Nanobody design against an AlpA family transcriptional regulator

Target sequence: MALAFSPIATPTLLRLPGVCAQVGLSKSQIYRLIRAGDFPPPVRLGANSVAWPADQIGMWVHEKISAVRLV

Starting nanobody, numbered sequentially along the chain: QVQLVESGGGVVQAGGSLRLSCAASGSISKIYAEAWYRQAPGNVRRLVAAIRAKGGYTNYEDSVRGRFTISRDNAENTVSLQMNSLKPEDTAIYYCNVQGITQRDPTKTASWGQGTQVTVSS

Modelled complex:
């Protein structure tokens, strides 16, 4: 039950500062990648509020680490 | 803007196999990834498997790794989930998901199918 172990009531969603810290990129770099289809798009929490599922951020990071080893 | 239609669900005995398919129609400007999620009774919807539009990189939740395979057929514009060695714990509604964006609102490009039931009896 690995996904049941995920913190459903906790930081399964990251706000932009947490995303920036986790991936080592600036806000503008992240949004440029989103527009290019190269970064997970956020989900809307409200009219002016978005967040990223933490598992999607983790998968993106894993993909990038794997691609570096193969190049 | 994108319509997703799942198929391939059903009832199967433990140890059996099913193949889910998701056909996409319509247009989406930039696809990031396609995925299968599932929701078991009384639980939240969880990621099962994902495949990146660029490069074809895949990710799986731990409990399905080695048993499930996600794949994409670009010619048919479909994404599939081959499910082998099914267990009663795999019983859930399975949803197809496409993540992509437009320039106006990146949160509006995510699309979901209506779901297909998978039931694994022991």
């Amino acid at each position: 039950m690995a996904l049941a172990f995920s913190p459903i009531a906790t930081p399964t969603l990251l706000r932009l500062p947490g995303v920036c810290a986790q991936v080592g990129l600036s806000k503008s770099q992240i949004y440029r990648l989103i527009r290019a289809g190269d970064f997970p798009p956020p989900v809307r929490l409200g009219a002016n509020s978005v967040a990223w599922p933490a598992d999607q951020i983790g998968m993106w990071v894993h993909e990038k680490i794997s691609a570096v080893r193969l190049v | 803007q994108v319509q997703l239609v799942e198929s391939g669900g059903g009832v199967v005995q433990a140890g059996g196999s099913l193949r889910l398919s998701c056909a996409a129609s319509g247009s989406i400007s930039k696809i990031y990834a396609e995925a299968w999620y599932r929701q078991a009774p009384g639980n939240v919807r969880r990621l099962v498997a994902a495949i990146r539009a660029k490069g074809g990189y895949t990710n799986y939740e731990d409990s399905v790794r080695g048993r499930f395979t996600i794949s994409r057929d670009n010619a048919e514009n479909t994404v599939s989930l081959q499910m082998n060695s099914l267990k009663p714990e795999d019983t859930a509604i399975y949803y197809c998901n496409v993540q992509g964006i437009t320039q106006r609102d990146p949160t509006k490009t995510a699309s979901w199918g209506q779901g297909t039931q998978v039931t694994v009896s022991s």

All structures and binding effects here are computed predictions, not experimental findings.

The first design carries I101L in CDR3, where the binder's Ile101 rests against target helix residues Ile34 and Arg35. The substitution is predicted to have no effect on binding. Leucine keeps Ile34 and loses Arg35, so a similar hydrophobic side chain apparently serves equally well. The starting sequence remains the reference.

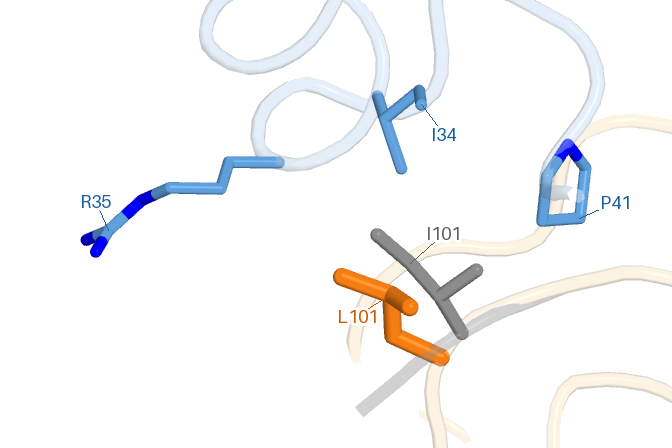
I101L near target Ile34, Arg35 and Pro41, with the old side chain gray, the new one orange and target residues blue. Dashes in these pictures mark polar contacts in a single prediction; a bond that most other predictions lack is treated as absent in the text.

The next design combines A33R in CDR1 with K108A in CDR3, where neither original residue touches the target steadily. This sequence is predicted to bind much more tightly and becomes the reference. The pose shifts: binder Ala108 lies against target Pro41 and forms a backbone-to-backbone hydrogen bond with Pro42. Binder Arg33 only grazes target Met59, and binder Ile101 leaves target Arg35. Removing the long, charged lysine may let the backbones meet, though neither substitution is tested alone.

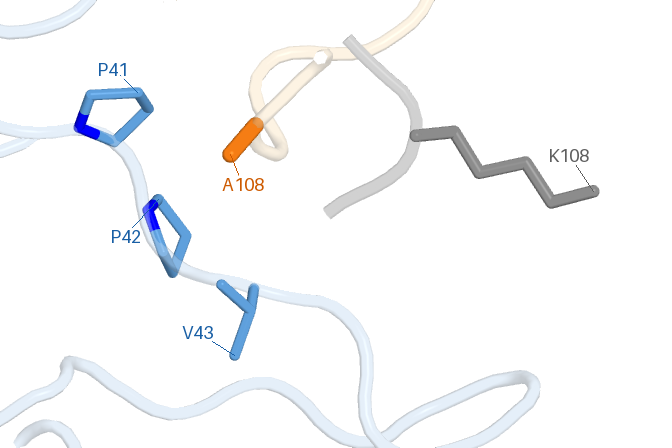
K108A near target Pro41, Pro42 and Val43, with the old binder laid onto the new pose.

Y32V and A108N alter CDR1's Tyr32, which covers the target loop from Asp38 to Pro41, and the newly placed Ala108. Against the reference, this variant's predicted hold is far looser. No reliable pose emerges. Losing the aromatic ring or crowding the backbone contact could each be responsible.

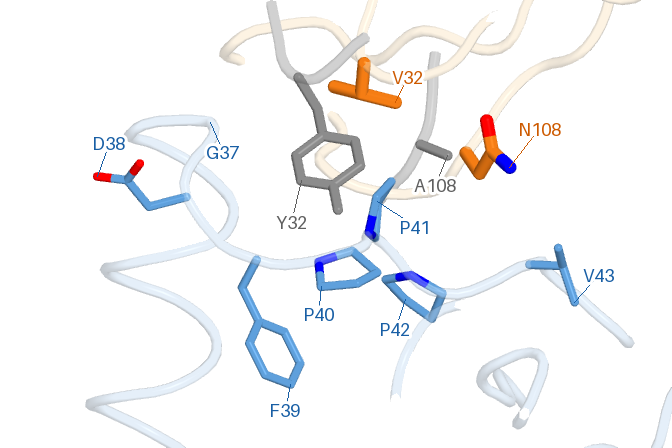
Y32V and A108N with target residues Gly37 through Val43.

G100Q replaces a CDR3 glycine that only brushes target Pro41. Modelled in complex, the variant appears to be a stronger binder, and it becomes the reference. Gln100 touches just as lightly, so its own contacts do not explain the gain. Elsewhere, binder Tyr32 gains target Gly37, and framework Val44 and Arg45 reach target Pro7 and Ile8. Binder Lys30 stops packing on target Ala36 and Gly37, and binder Ile101 leaves target Ile34. Replacing a flexible glycine may steady CDR3.

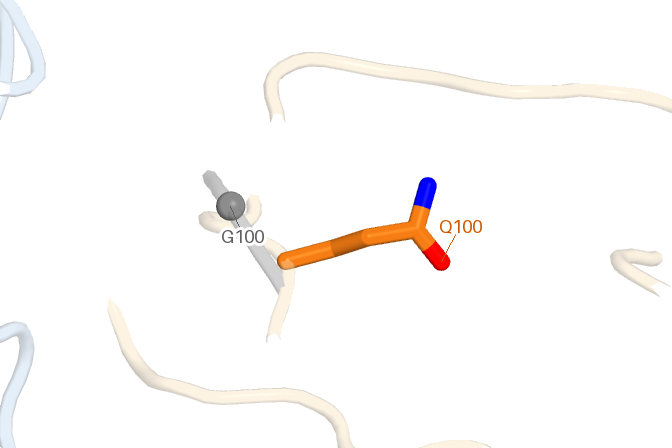
G100Q, with no target residue close enough to be drawn.

Y57M comes paired with T107S. CDR2's Tyr57 hydrogen-bonds to target helix residues His62 and Ser66 and lies against Glu63 and Ser66, while CDR3's Thr107 touches target Pro42. With both substitutions, predicted affinity falls. Serine keeps the Pro42 contact, but methionine retains only Glu63. The missing tyrosine hydrogen bonds are a plausible cause, although the pairing leaves this open.

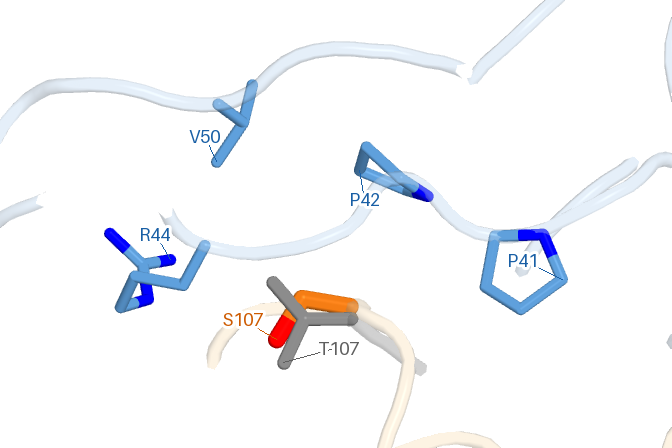
T107S near target Pro41, Pro42, Arg44 and Val50.

Y57R changes the same tyrosine alone, again at the target's His62, Glu63 and Ser66. It weakens predicted binding. Arginine touches only Glu63, forming no salt bridge, and framework Arg45 and Trp112 lose target Ile8. This helix surface seems to suit a rigid ring bearing a hydroxyl better than a flexible positive charge.

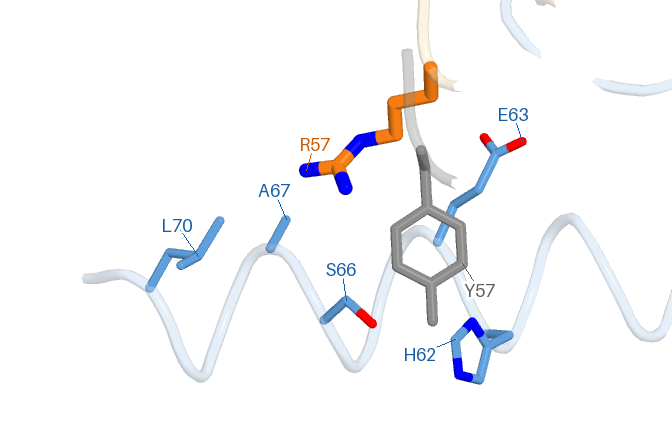
Y57R near target His62, Glu63 and Ser66.

K30Y replaces a CDR1 lysine that hydrogen-bonds to the backbone of target Arg35. The sequence is predicted to bind about as tightly as the reference, which stays unchanged. Tyrosine makes no lasting contact, suggesting that the lysine's bond contributes little.

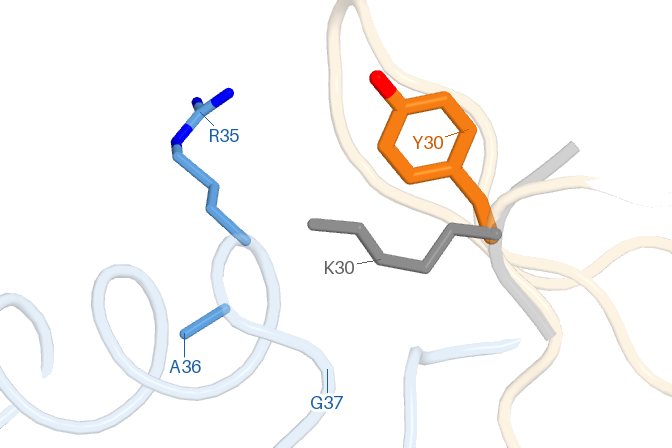
K30Y near target Arg35, Ala36 and Gly37.

Y32T and A108W change the binder tyrosine lying on target Gly37, Phe39, Pro40 and Pro41, and the alanine against target Pro41 and Pro42. The variant's computed hold is much looser than the reference's. It has no dependable pose. Threonine may cover too little of the loop, and tryptophan may be too bulky where the backbones meet, but their effects cannot be separated.

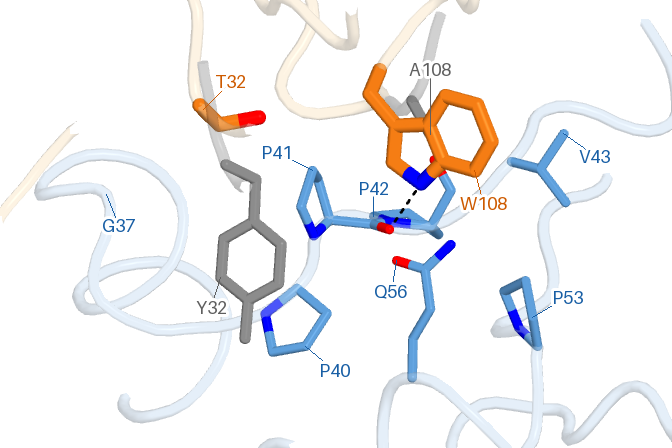
Y32T and A108W near target Gly37, Pro40, Pro41, Pro42 and Val43.

R33N shortens the binder arginine that lightly touches target Gln56 and Met59. In the modelled complex, the variant seems no different as a binder and is not carried forward. Asparagine has no steady contact, so the arginine's reach and charge appear dispensable. This hints that K108A mattered more in the earlier pair.

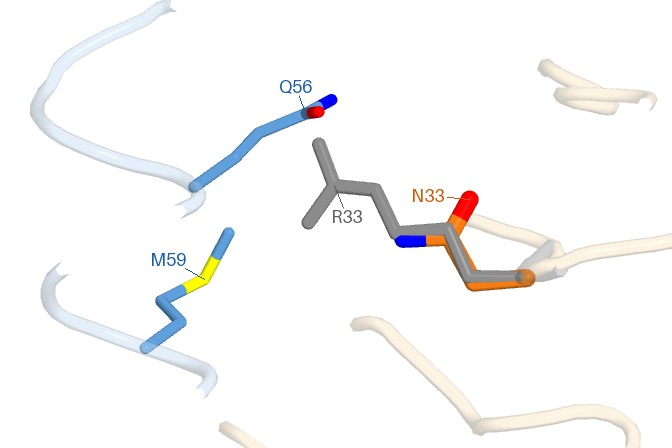
R33N near target Gln56 and Met59.

R33F puts an aromatic ring in place of that arginine, beside target Gln56 and Met59. Predicted affinity holds, and the reference keeps Arg33. Phenylalanine rests on Gln56, while framework Val44, Arg45 and Trp112 lose their contacts with target Pro7 or Ile8. Position 33 evidently tolerates quite different chemistries.

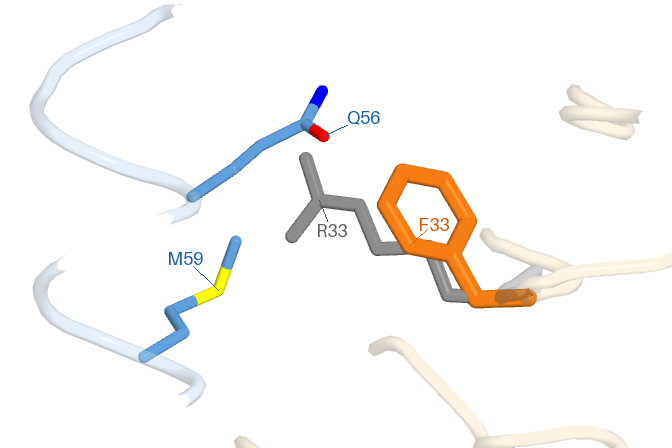
R33F near target Gln56 and Met59.

Y32G removes the binder's ring from the target's Gly37 to Pro41 loop, and N59E changes a CDR2 asparagine resting on target Met59. Together they sharply weaken predicted binding. The complex cannot be placed with confidence. Glycine offers no side chain to cover the loop, and a charge beside methionine may add to the cost.

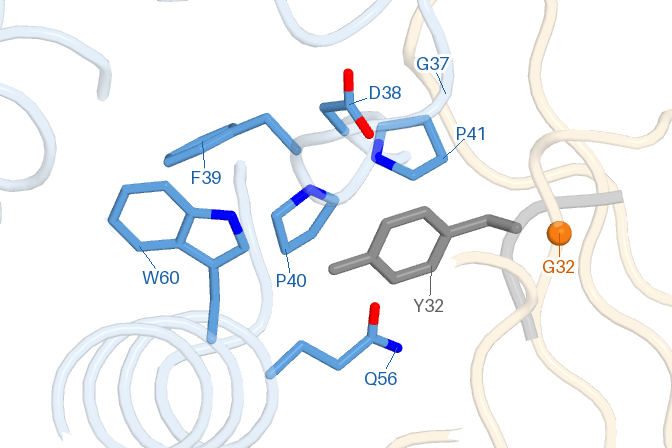
Y32G near target Gly37 through Pro41, Gln56 and Trp60, with the variant laid onto the earlier design's pose.

Y32F and Y57H replace the binder tyrosines on the target's Pro41 loop and its His62 to Ser66 helix segment. This sequence is expected to bind more loosely. Phenylalanine preserves the loop contacts, whereas histidine keeps only Glu63 and loses the hydrogen bonds. That resembles the other position 57 variants, though removing Tyr32's hydroxyl may also matter.

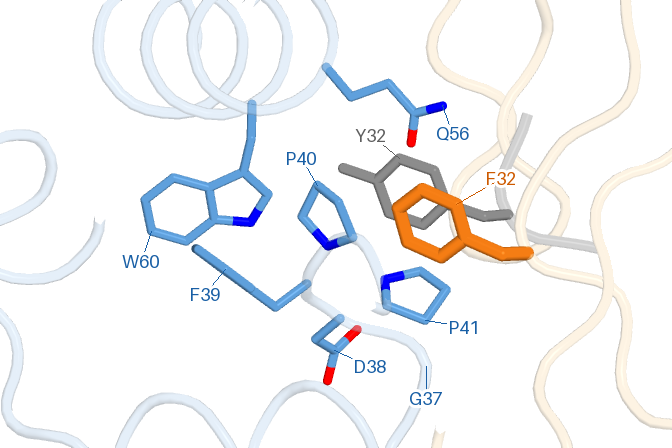
Y32F near target Gly37 through Pro41, Gln56 and Trp60.

Y32F is next combined with A108Y, changing binder residues that both touch target Pro41. Compared with the reference, the predicted hold is far looser. Tyr108 keeps the backbone bond to target Pro42 and adds Val43, and binder Arg33 engages target Gln56, Met59 and Glu63. However, binder Phe32 loses target Gly37, binder Tyr57 stops packing on target Ser66, and binder Pro106 leaves target Arg35. The larger residue at 108 may push the binder out of position despite the added contacts.

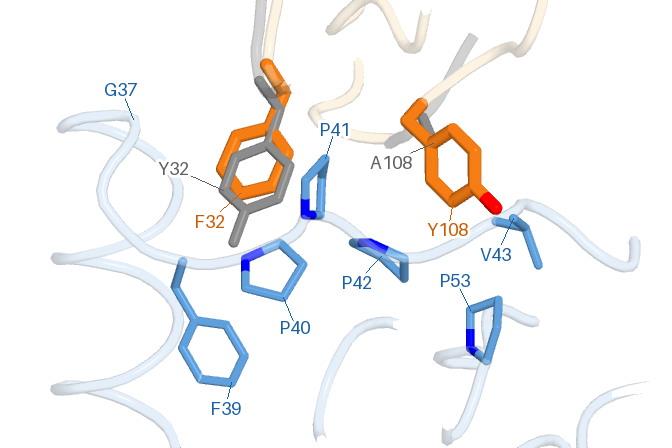
Y32F and A108Y near target Gly37 and Phe39 through Val43.

Y32S and N59K replace the binder's tyrosine on the Pro41 loop and its asparagine on target Met59. The modelled variant appears to be a much weaker binder. Serine reaches only Pro41, while lysine still touches Met59. Binder Ala50 and Arg52 also meet that methionine, but Arg52 loses its hydrogen bond to target Gly37 and approaches the like-charged target Lys64. Binder Tyr57 no longer packs on target Ser66. Lost loop coverage and charge repulsion may both contribute.

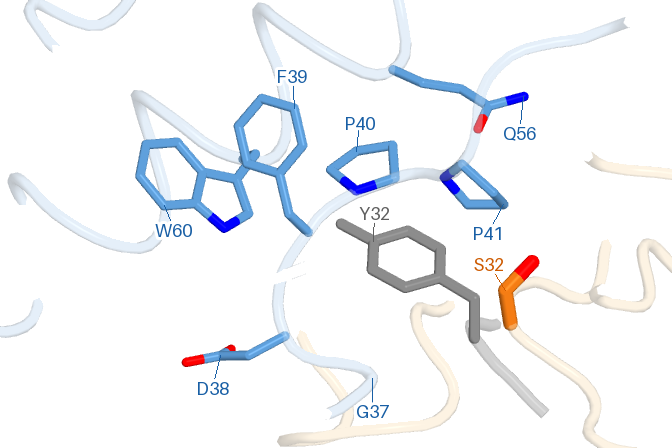
Y32S near target Gly37 through Pro41, Gln56 and Trp60.

Y32W alone enlarges the binder ring that covers target Gly37, Phe39, Pro40 and Pro41. With it, predicted affinity falls. Tryptophan keeps those contacts, adds target Asp38 and hydrogen-bonds to target Gln56, but binder Tyr57 loses its packing against target Ser66. The larger ring may fit locally at the expense of the neighbouring contact.

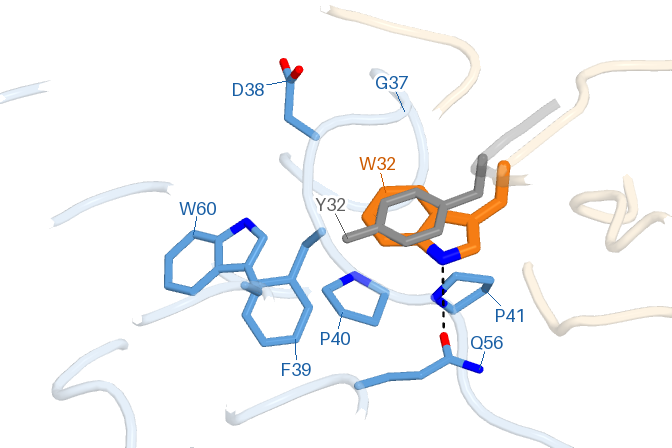
Y32W near target Gly37 through Pro41, Gln56 and Trp60.

Y32F and I101V trim the binder's loop-covering tyrosine and its CDR3 isoleucine, which now sits on target Pro41. The pair greatly weakens predicted binding. Valine still touches Pro41, and phenylalanine loses only Gly37, so the contacts do not explain so large a drop. Every design containing Y32F fares worse, which suggests a role for the hydroxyl without isolating it.

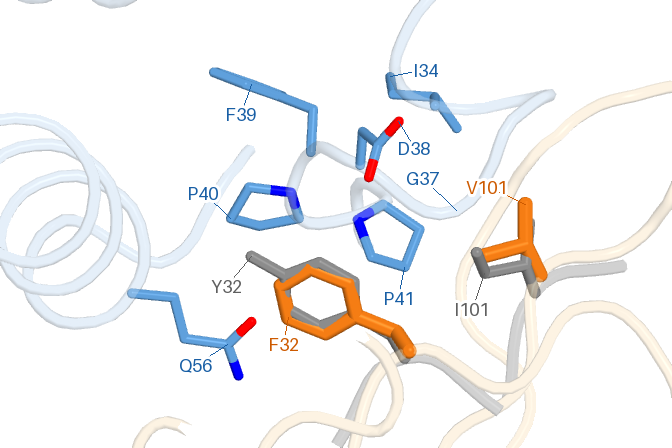
Y32F and I101V near target Ile34, Gly37 through Pro41, and Gln56.

K30R and P106L change the binder lysine bonded to target Arg35's backbone and a CDR3 proline resting on target Tyr31, Ile34 and Arg35. This sequence is predicted to bind more tightly and becomes the reference. Arg30 makes no steady contact, Leu106 keeps the proline's partners, and binder Ile101 regains target Ile34. Leucine may fill this largely hydrophobic helix patch better, although neither substitution is tested separately.

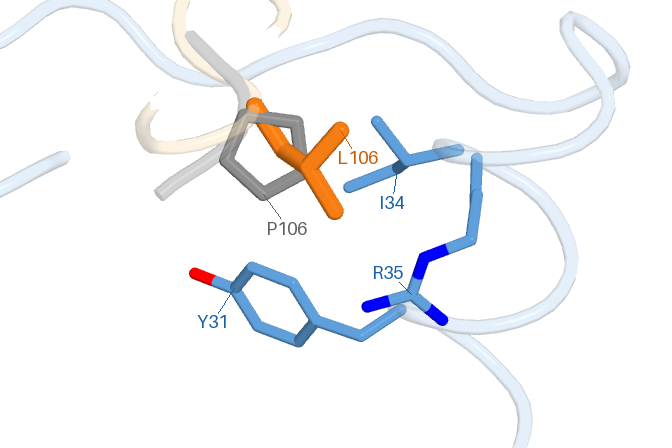
P106L near target Tyr31, Ile34 and Arg35.

That design is the best overall, carrying K30R, A33R, G100Q, P106L and K108A. It has a confidently modelled interface and is predicted to bind far better than the starting nanobody.

Final sequence: QVQLVESGGGVVQAGGSLRLSCAASGSISRIYREAWYRQAPGNVRRLVAAIRAKGGYTNYEDSVRGRFTISRDNAENTVSLQMNSLKPEDTAIYYCNVQQITQRDLTATASWGQGTQVTVSS

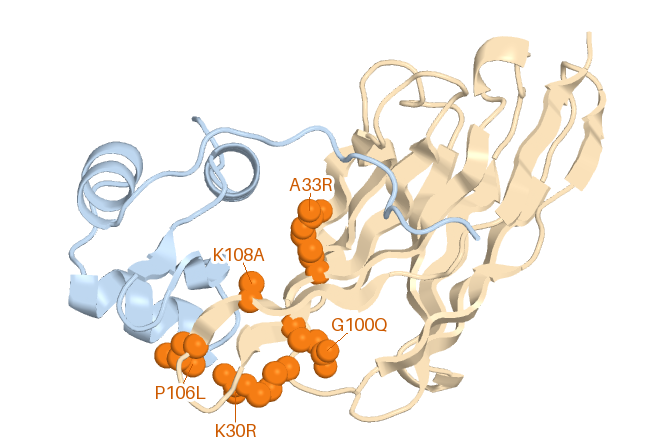
The final complex, with the target pale blue, the binder pale orange and side chains that differ from the start as orange spheres.

The predictions favor a binder that covers the target's Gly37 to Pro42 loop and reaches the helices on either side. Tyrosine is preferred at binder position 32, since every design with a smaller or larger residue there fares worse, although most carry another substitution too. Alanine at 108 suits the close backbone pairing with target Pro42. Tyrosine at 57 is favored against target Glu63 and Ser66, even though its hydrogen bonds are absent from the final model. Hydrophobic residues at 101 and 106 suit the patch around target Ile34, and glutamine is preferred to glycine at 100.

The final model also has salt bridges from binder Arg52, Lys54 and Asp105 to target Glu63, Asp38 and Arg44, respectively, and framework contacts along the target's Phe5 to Ala9 segment. These binder residues are never varied, so their importance is untested. Positions 30 and 33 look tolerant and are the safest to change. The predictions argue against replacing Tyr32 or Tyr57 and, less directly, against adding bulk at 108 or charge at 59, even when a substitution adds contacts.